The target was a helicase associated domain-containing protein from Nocardia: MYQWESGFSRLVAYVDQHGHACVPQSYIDESGFRLGVWVLTQRRRKIKGAISDEQVERLEGLPDWTWNAKQ

The starting nanobody, numbered sequentially along its chain, was: QVQLVESGGGSVQAGGSLRLSCVASGDTFRIYSMGWFRQAPGKEREGVAALLVRADKTYYADSVKGRFTVSLDNAKNTVYLQMNSLKPEDTALYYCAAALRYPRNKLGPESYKYWGQGTQVTVSA

The two are predicted to dock like this:
Amino acid sequence: MYQWESGFSRLVAYVDQHGHACVPQSYIDESGFRLGVWVLTQRRRKIKGAISDEQVERLEGLPDWTWNAKQ
Amino acid sequence: QVQLVESGGGSVQAGGSLRLSCVASGDTFRIYSMGWFRQAPGKEREGVAALLVRADKTYYADSVKGRFTVSLDNAKNTVYLQMNSLKPEDTALYYCAAALRYPRNKLGPESYKYWGQGTQVTVSA
């Protein structure tokens, strides 16, 4: 199981490249990491109350980050 | 509200080193990115180095890569700029800046909300 920091670092790299945090659910980065799934997992953790305030703030600071996948 | 205070500026001969410090106070837990900027007389302010505090990632202008290093001491809310192999063209007023969200342009001054007063660096030939 990947540590949260590794997934977040890859999300930042996606944002550096694409300009936004709207990662498609099926997206897999060039190393084979399933970043789309990782993002979905963070949204599920938010619903379950299993995500820390620090992790929430770090995600919410990214451009176009949303807890609602339909956006 | 965030307040930033720079220090460590001075005069040095070409080839020398200086270390700038920037102490952040106020709502520092909200800082997403810290940047160092510089402005020489008659020139526009330019980004030198940036640290995404929230992602532990650094970015540098091509003109300073390999010579300058940005770093953070979380315990002191202090960001540093280590400047080695200084050149006369590095002479400028250096500013520390903070962004509360991911800066779209890491080295663009428009991405940063809070600014220090600046500290002068002068490099003589």

All structures and changes in binding were predicted by computation, and none was confirmed by measurement.

The first trial, R54D+K57L+Y102V+R104W, was predicted to destabilize the complex severely. In CDR2 of the starting nanobody, R54 and K57 had formed salt bridges with the target's E57 and D16. In CDR3, Y102 had rested against target V15, L62 and P63, and R104 had hydrogen-bonded to the backbone of target G19. The variant could not be placed reliably, so the damage could not be traced to any one mutation.

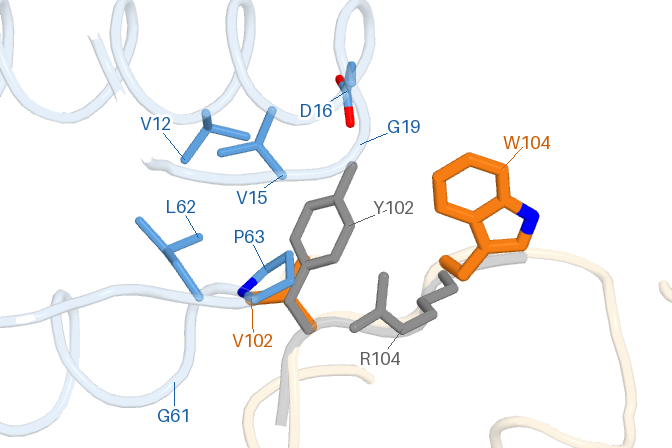
Y102V and R104W, laid onto the earlier pose near target V15, D16, G19 and P63, with old side chains gray, new ones orange and target residues blue. Here and below, any dashes link polar atoms that lie close in one sampled model; some don't hold up in repeat predictions, and the text doesn't count them.

Trial 2, F29Y+Y32F in CDR1, was expected to give a weaker binder. Y29 reached target E54, while F32 gave up the tyrosine's hydrogen bond to the backbone of target R58 and settled against F8, G61 and L62. The binder's R54 now lay close to R58, and repulsion between these arginines may have offset the new packing. The starting design remained the parent.

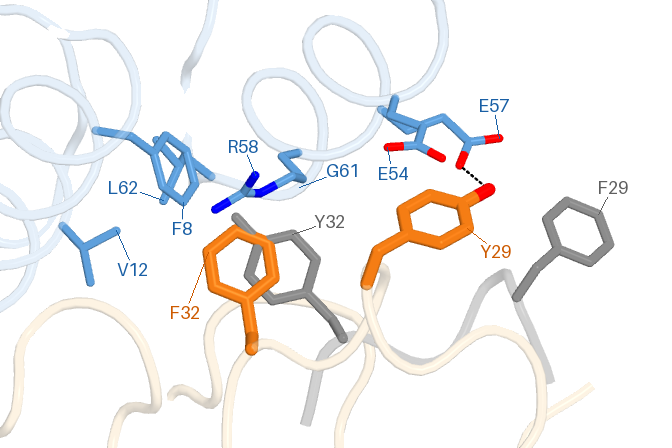
Y32F and F29Y beside target F8, E54, R58, G61 and L62.

Y59F+Y102M, in trial 3, was predicted to diminish binding sharply. Both binder tyrosines, one in CDR2 and one in CDR3, had hydrogen-bonded to target D16, and neither replacement carried a hydroxyl. Losing that, or the ring at 102, may have mattered, but no dependable pose emerged to show it.

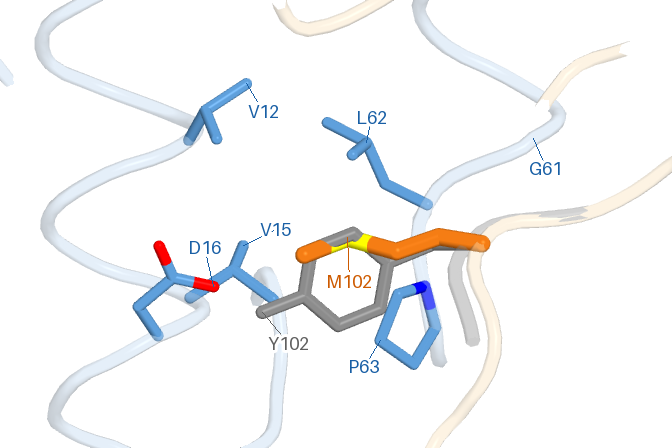
Y102M near target V15, D16, L62 and P63.

Trial 4 combined F29Y+Y32F+R54F+A55I and was predicted to stabilize the complex greatly, making it the new parent. In CDR2, F54 traded the arginine's salt bridge to target E57 for contact with F8 and V12, still touching R58. I55 extended along the target helix over S9, V12, A13 and D16, where alanine had reached only V12. In CDR1, Y29 hydrogen-bonded to target E57, R30 formed a salt bridge with it, and F32 nestled among F8, R58, G61 and L62.

Since the CDR1 pair had fared poorly alone, the CDR2 pair evidently made the difference, probably by covering nonpolar surface and removing a positive charge near target R58. The shares of R54F and A55I could not be separated.

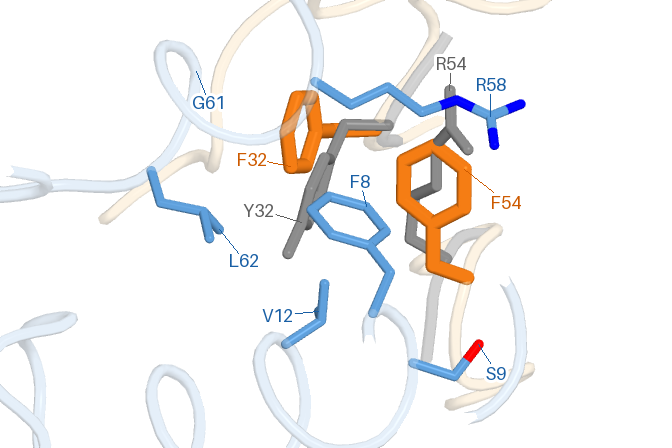
Y32F and R54F near target F8, S9, V12, R58 and L62, with the old binder laid onto the new pose.

In trial 5, Y29F was predicted to leave binding about unchanged, and the parent was kept. Phenylalanine lost the hydrogen bond to target E57 but still lay against E54 and E57 and kept its backbone bond to R58. The hydroxyl therefore seemed dispensable.

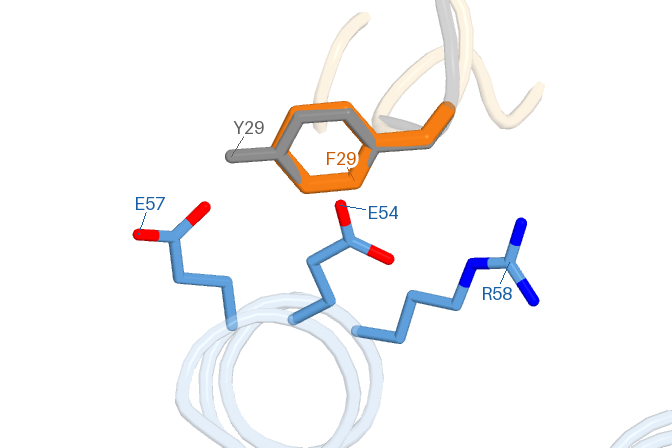
Y29F alongside target E54, E57 and R58.

Trial 6, Y29D+F32L+R101L+Y102H, was expected to yield a much weaker binder. It put an acid where the binder had faced target E54 and E57, shrank the rings at 32 and 102, and removed the arginine that had bonded to the backbone of target E60. Charge repulsion and poorer packing were both plausible, though the model found no trustworthy pose.

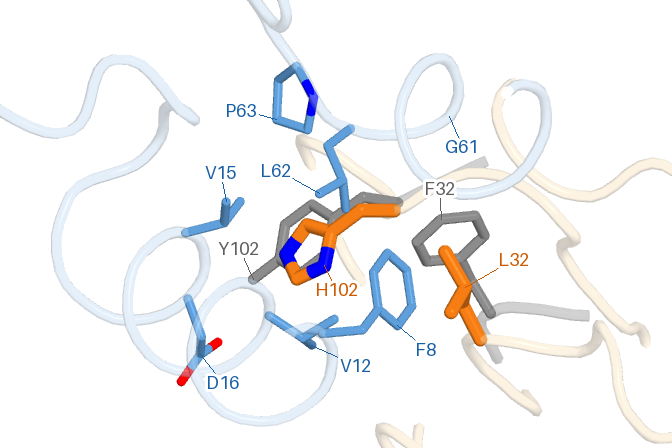
Y102H and F32L near target F8, V15, D16 and L62.

With Y29F+F54V+Y102F+P103I, trial 7 was predicted neither to stabilize nor to destabilize the complex appreciably, so the parent stood. V54 no longer reached target R58 but still covered F8 and V12. F102 lost the hydrogen bond to target D16 while keeping the ring's other contacts, I103 stayed off the target, and the binder's L52 gained contact with V12 and D16. In this combination, a smaller hydrophobe at 54 and a plain ring at 102 appeared sufficient.

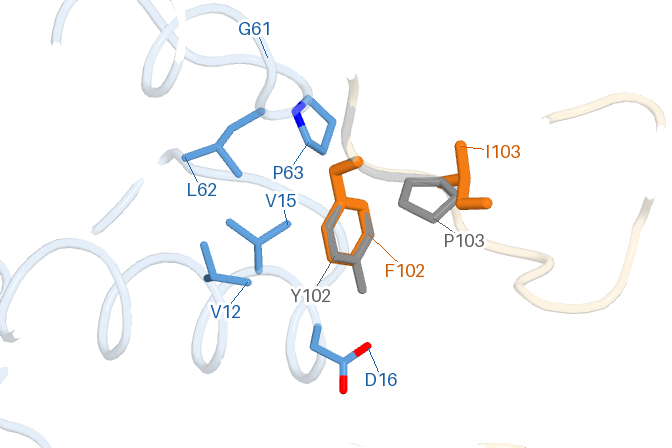
Y102F and P103I near target V12, V15, D16, L62 and P63.

I55G, alone in trial 8, was predicted to diminish binding drastically. Isoleucine had spanned target S9, V12, A13 and D16, whereas glycine only grazed S9. The binder's Y29 and F32 also lost contact with target E57 and R58, respectively. This suggested that the side chain at 55 both covered the helix and helped seat CDR1.

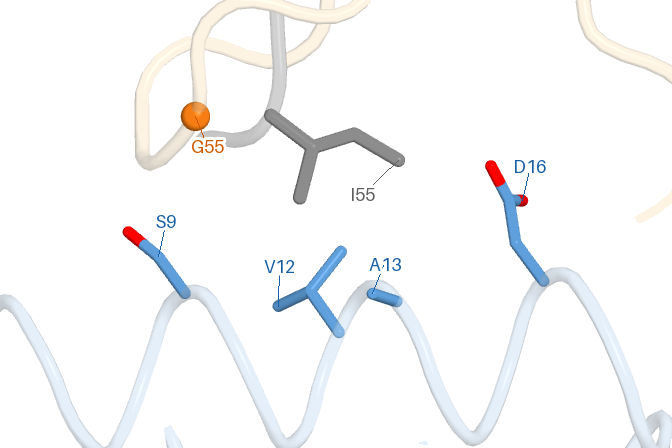
I55G facing target S9, V12, A13 and D16.

Trial 9 made the single mutation F32L and was predicted to destabilize the complex strongly. Leucine retained target F8 but lost R58, G61 and L62, and small gains by other binder residues did not compensate. A broad, flat ring seemed necessary to bridge this patch, which a shorter, branched hydrophobe could not span.

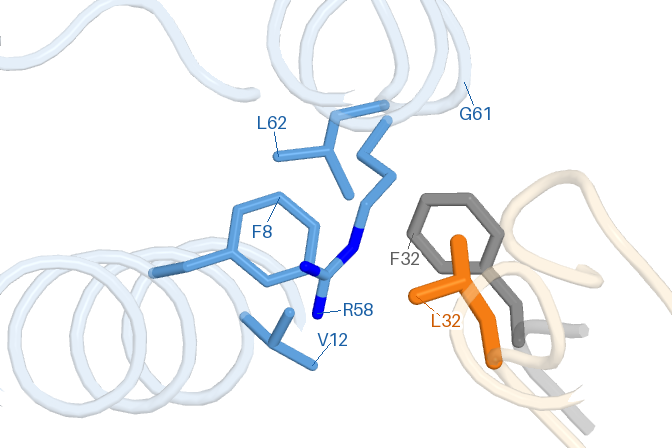
F32L among target F8, R58, G61 and L62.

R30L, in trial 10, was predicted to boost binding and became the parent. This CDR1 position exchanged a salt bridge with target E57 for nonpolar contact with the same residue, while the binder's Y29 stopped leaning on it. The salt bridge may have been worth little, since charged groups pay to shed water, whereas leucine could shelter the glutamate's carbon stem.

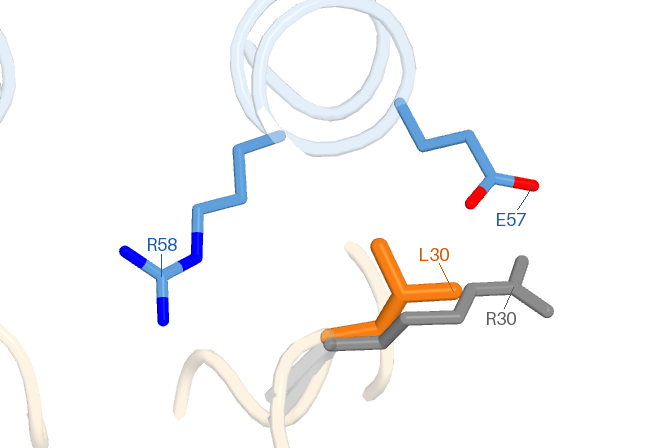
R30L next to target E57 and R58.

Trial 11, I55L+R101A+Y102W+K106P, was expected to produce a far weaker binder. L55 kept target V12 and D16 but lost S9 and A13, and A101 could not bond to the E60 backbone. W102 preserved the tyrosine's packing without its hydrogen bond to target D16, while P106 removed a salt bridge to that residue. The binder's Y59 also let go of D16, and its F32 lost target F8. Stripping several partners from D16 was one likely cost among many.

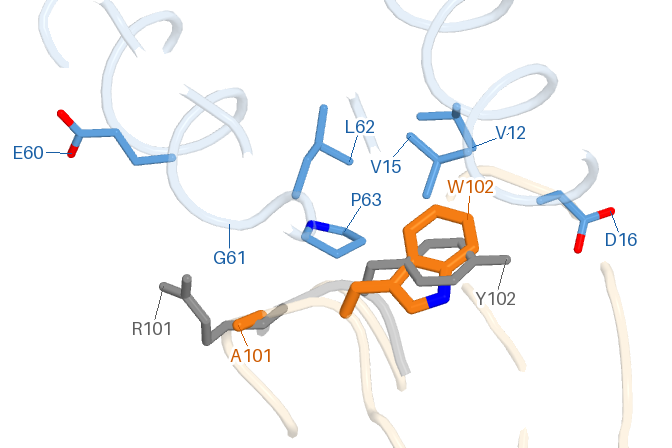
Y102W and R101A near target V15, D16, E60, G61 and P63.

L30V+F32R+Y59H+R101I, in trial 12, was predicted to destabilize the complex markedly. The nanobody adopted a different pose, with R32 touching target V12 and forming a salt bridge to D16, while V30, H59 and I101 made no lasting contact. A charge probably suited the nonpolar site of F32 poorly, although no mutation was isolated.

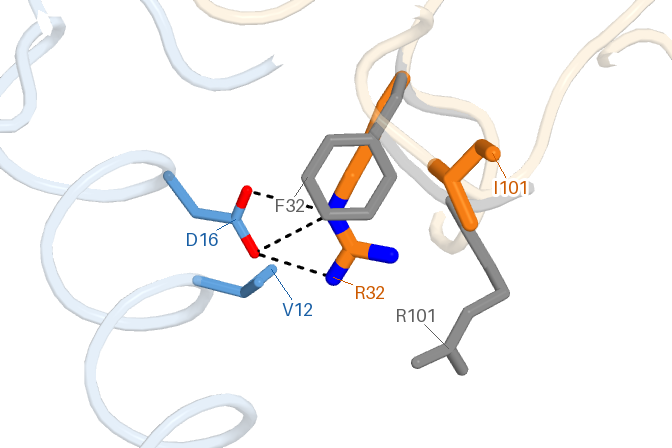
F32R and R101I with target V12 and D16, the old binder laid onto the new pose.

For R101K in trial 13, binding was predicted to stay about the same, and the parent was retained. Lysine lost the hydrogen bond to the backbone of target E60 but still touched G61, so that bond apparently contributed little.

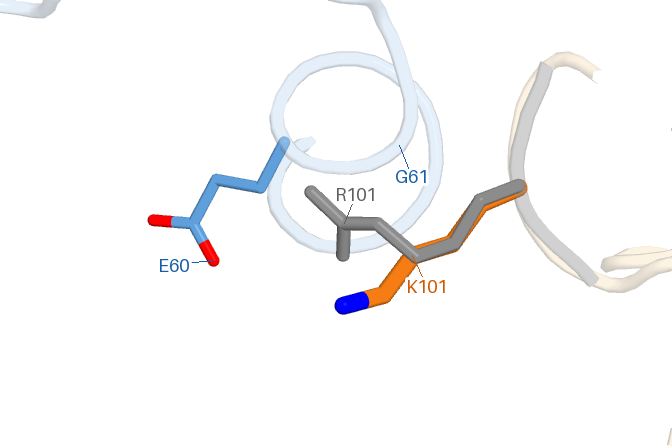
R101K beside target E60 and G61.

Trial 14, L30R+F32Y, was predicted to diminish binding. R30 recovered its salt bridge with target E57, and Y32 hydrogen-bonded to the R58 backbone but lost the ring's packing against that residue. Undoing R30L could have explained the decline by itself, so the effect of the tyrosine remained uncertain.

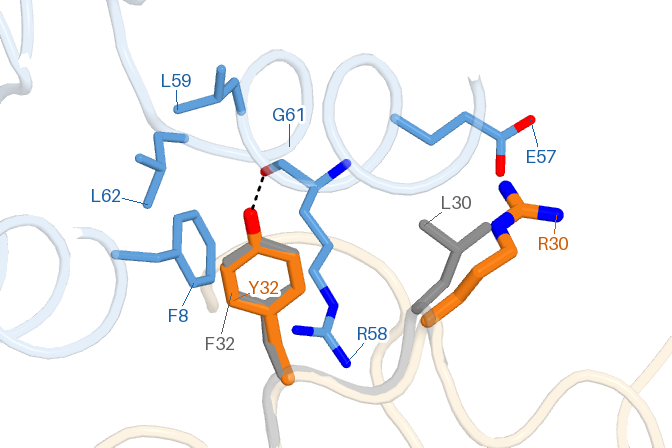
F32Y and L30R near target F8, E57, R58, G61 and L62.

I55Y, in trial 15, was expected to make a weaker binder. Tyrosine still covered target V12, A13 and D16 but lost S9. Together with the larger loss predicted for glycine, this suggested that bulk helped at 55 but that isoleucine's branched shape fitted the helix better than a ring.

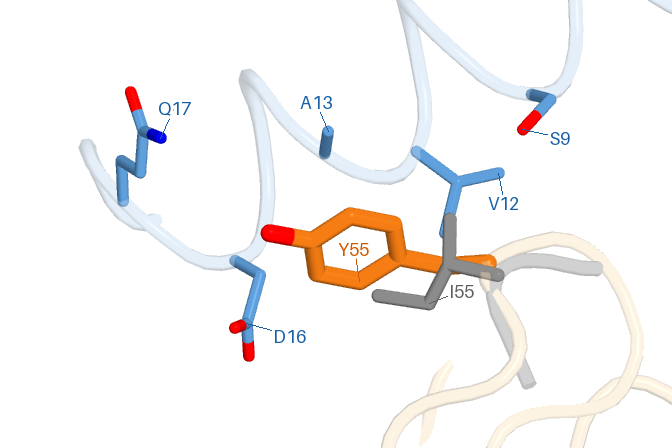
I55Y against target S9, V12, A13 and D16.

Trial 16 paired F32M+L52V and was predicted to diminish binding substantially. M32 reached target F8 and L62 but not R58 or G61, and the binder's Y29 lost its backbone bond to R58. In CDR2, L52 had only brushed target D16, and V52 only brushed V12. Given the earlier result with F32L, losing the ring was the likelier cause.

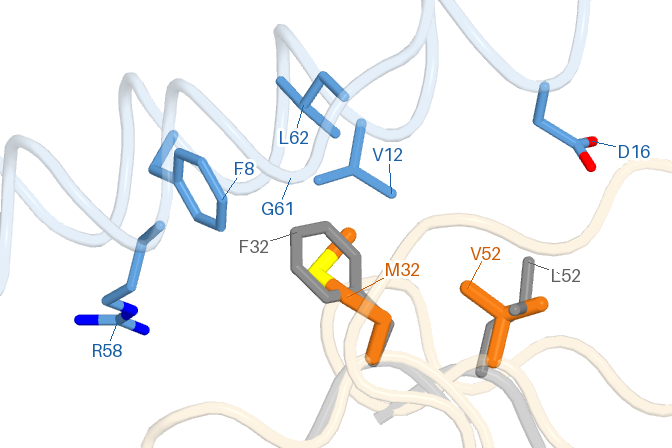
F32M and L52V near target F8, V12, D16 and L62.

Y29F+F32Y+F54V+Y102F, in trial 17, was predicted to destabilize the complex. F29 kept only target E54, F102 lost its hydrogen bond to D16, and V54 lost both R58 and its backbone bond to S9. Y32 again exchanged packing against target R58 for a bond to its backbone. The other three mutations had been tolerated in trial 7, which cast suspicion on F32Y, but that trial had a different parent and also included P103I.

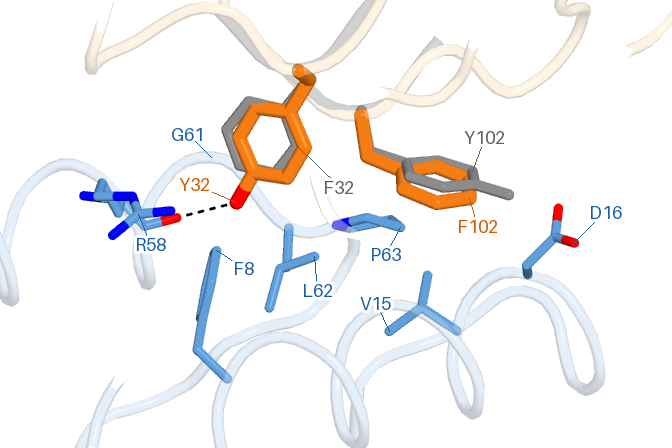
Y102F and F32Y near target F8, V15, D16, R58 and L62.

Trial 18, M34V+P103I, was predicted to boost binding and was carried forward. Neither position, in CDR1 and CDR3 respectively, made steady contact with the target before or after. Elsewhere, the binder's Y29 regained packing against target E57 and its L52 closed onto V12 and D16, while Y102 lost V12. An indirect adjustment of the loops was possible, but the contacts did not clearly explain the gain or single out either mutation.

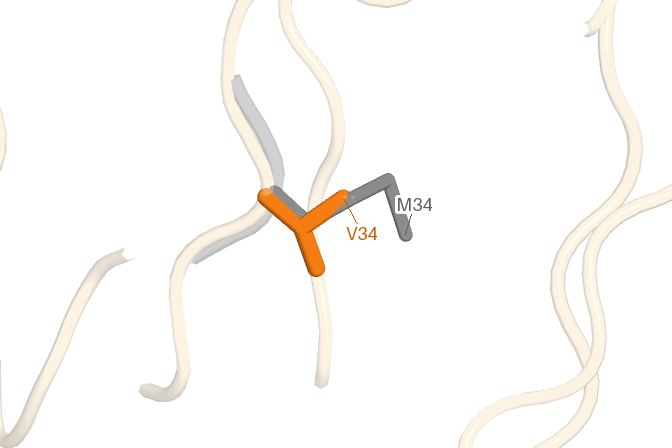
M34V, with no target residue close enough to be drawn.

This variant was the best overall. It carried F29Y+R30L+Y32F+M34V+R54F+A55I+P103I and was expected to be a far stronger binder than the start, with a confidently modelled interface. Its sequence was: QVQLVESGGGSVQAGGSLRLSCVASGDTYLIFSVGWFRQAPGKEREGVAALLVFIDKTYYADSVKGRFTVSLDNAKNTVYLQMNSLKPEDTALYYCAAALRYIRNKLGPESYKYWGQGTQVTVSA

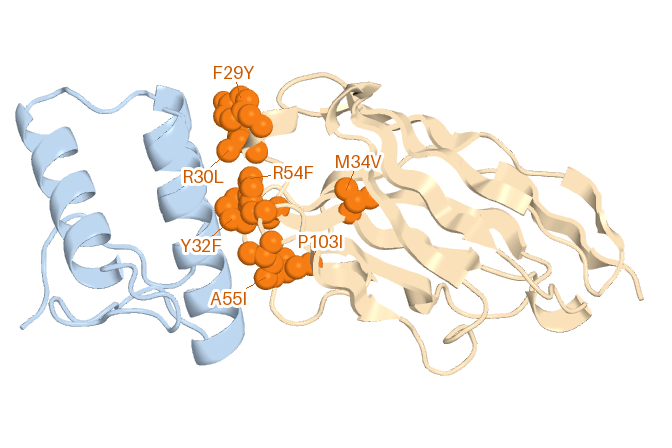
The final complex, with the target pale blue, the binder pale orange and side chains that differ from the start as orange spheres.

Overall, the predictions favored nonpolar coverage of the target's helices and the adjoining loop. The clearest preferences were phenylalanine at binder position 32, bridging target F8, R58, G61 and L62, and isoleucine at 55, over S9, V12 and A13. Leucine was preferred to arginine at 30, beside target E57. Position 54 suited a hydrophobe against target F8 and V12, and either phenylalanine or tyrosine served at 29. The best design also kept an aromatic ring at 102 against target V15, L62 and P63, and surrounded target D16 with the binder's K57, Y59, Y102 and K106, although none of these was tested alone.

The predictions argued against losing the ring at 32, placing glycine or tyrosine at 55, and removing several partners of target D16 at once. More tentatively, they disfavored a positive charge at binder position 54, near target R58. Individual hydrogen bonds from the side chains at 29 and 101 appeared expendable, and salt bridges to target E57 seemed less valuable than close nonpolar fit.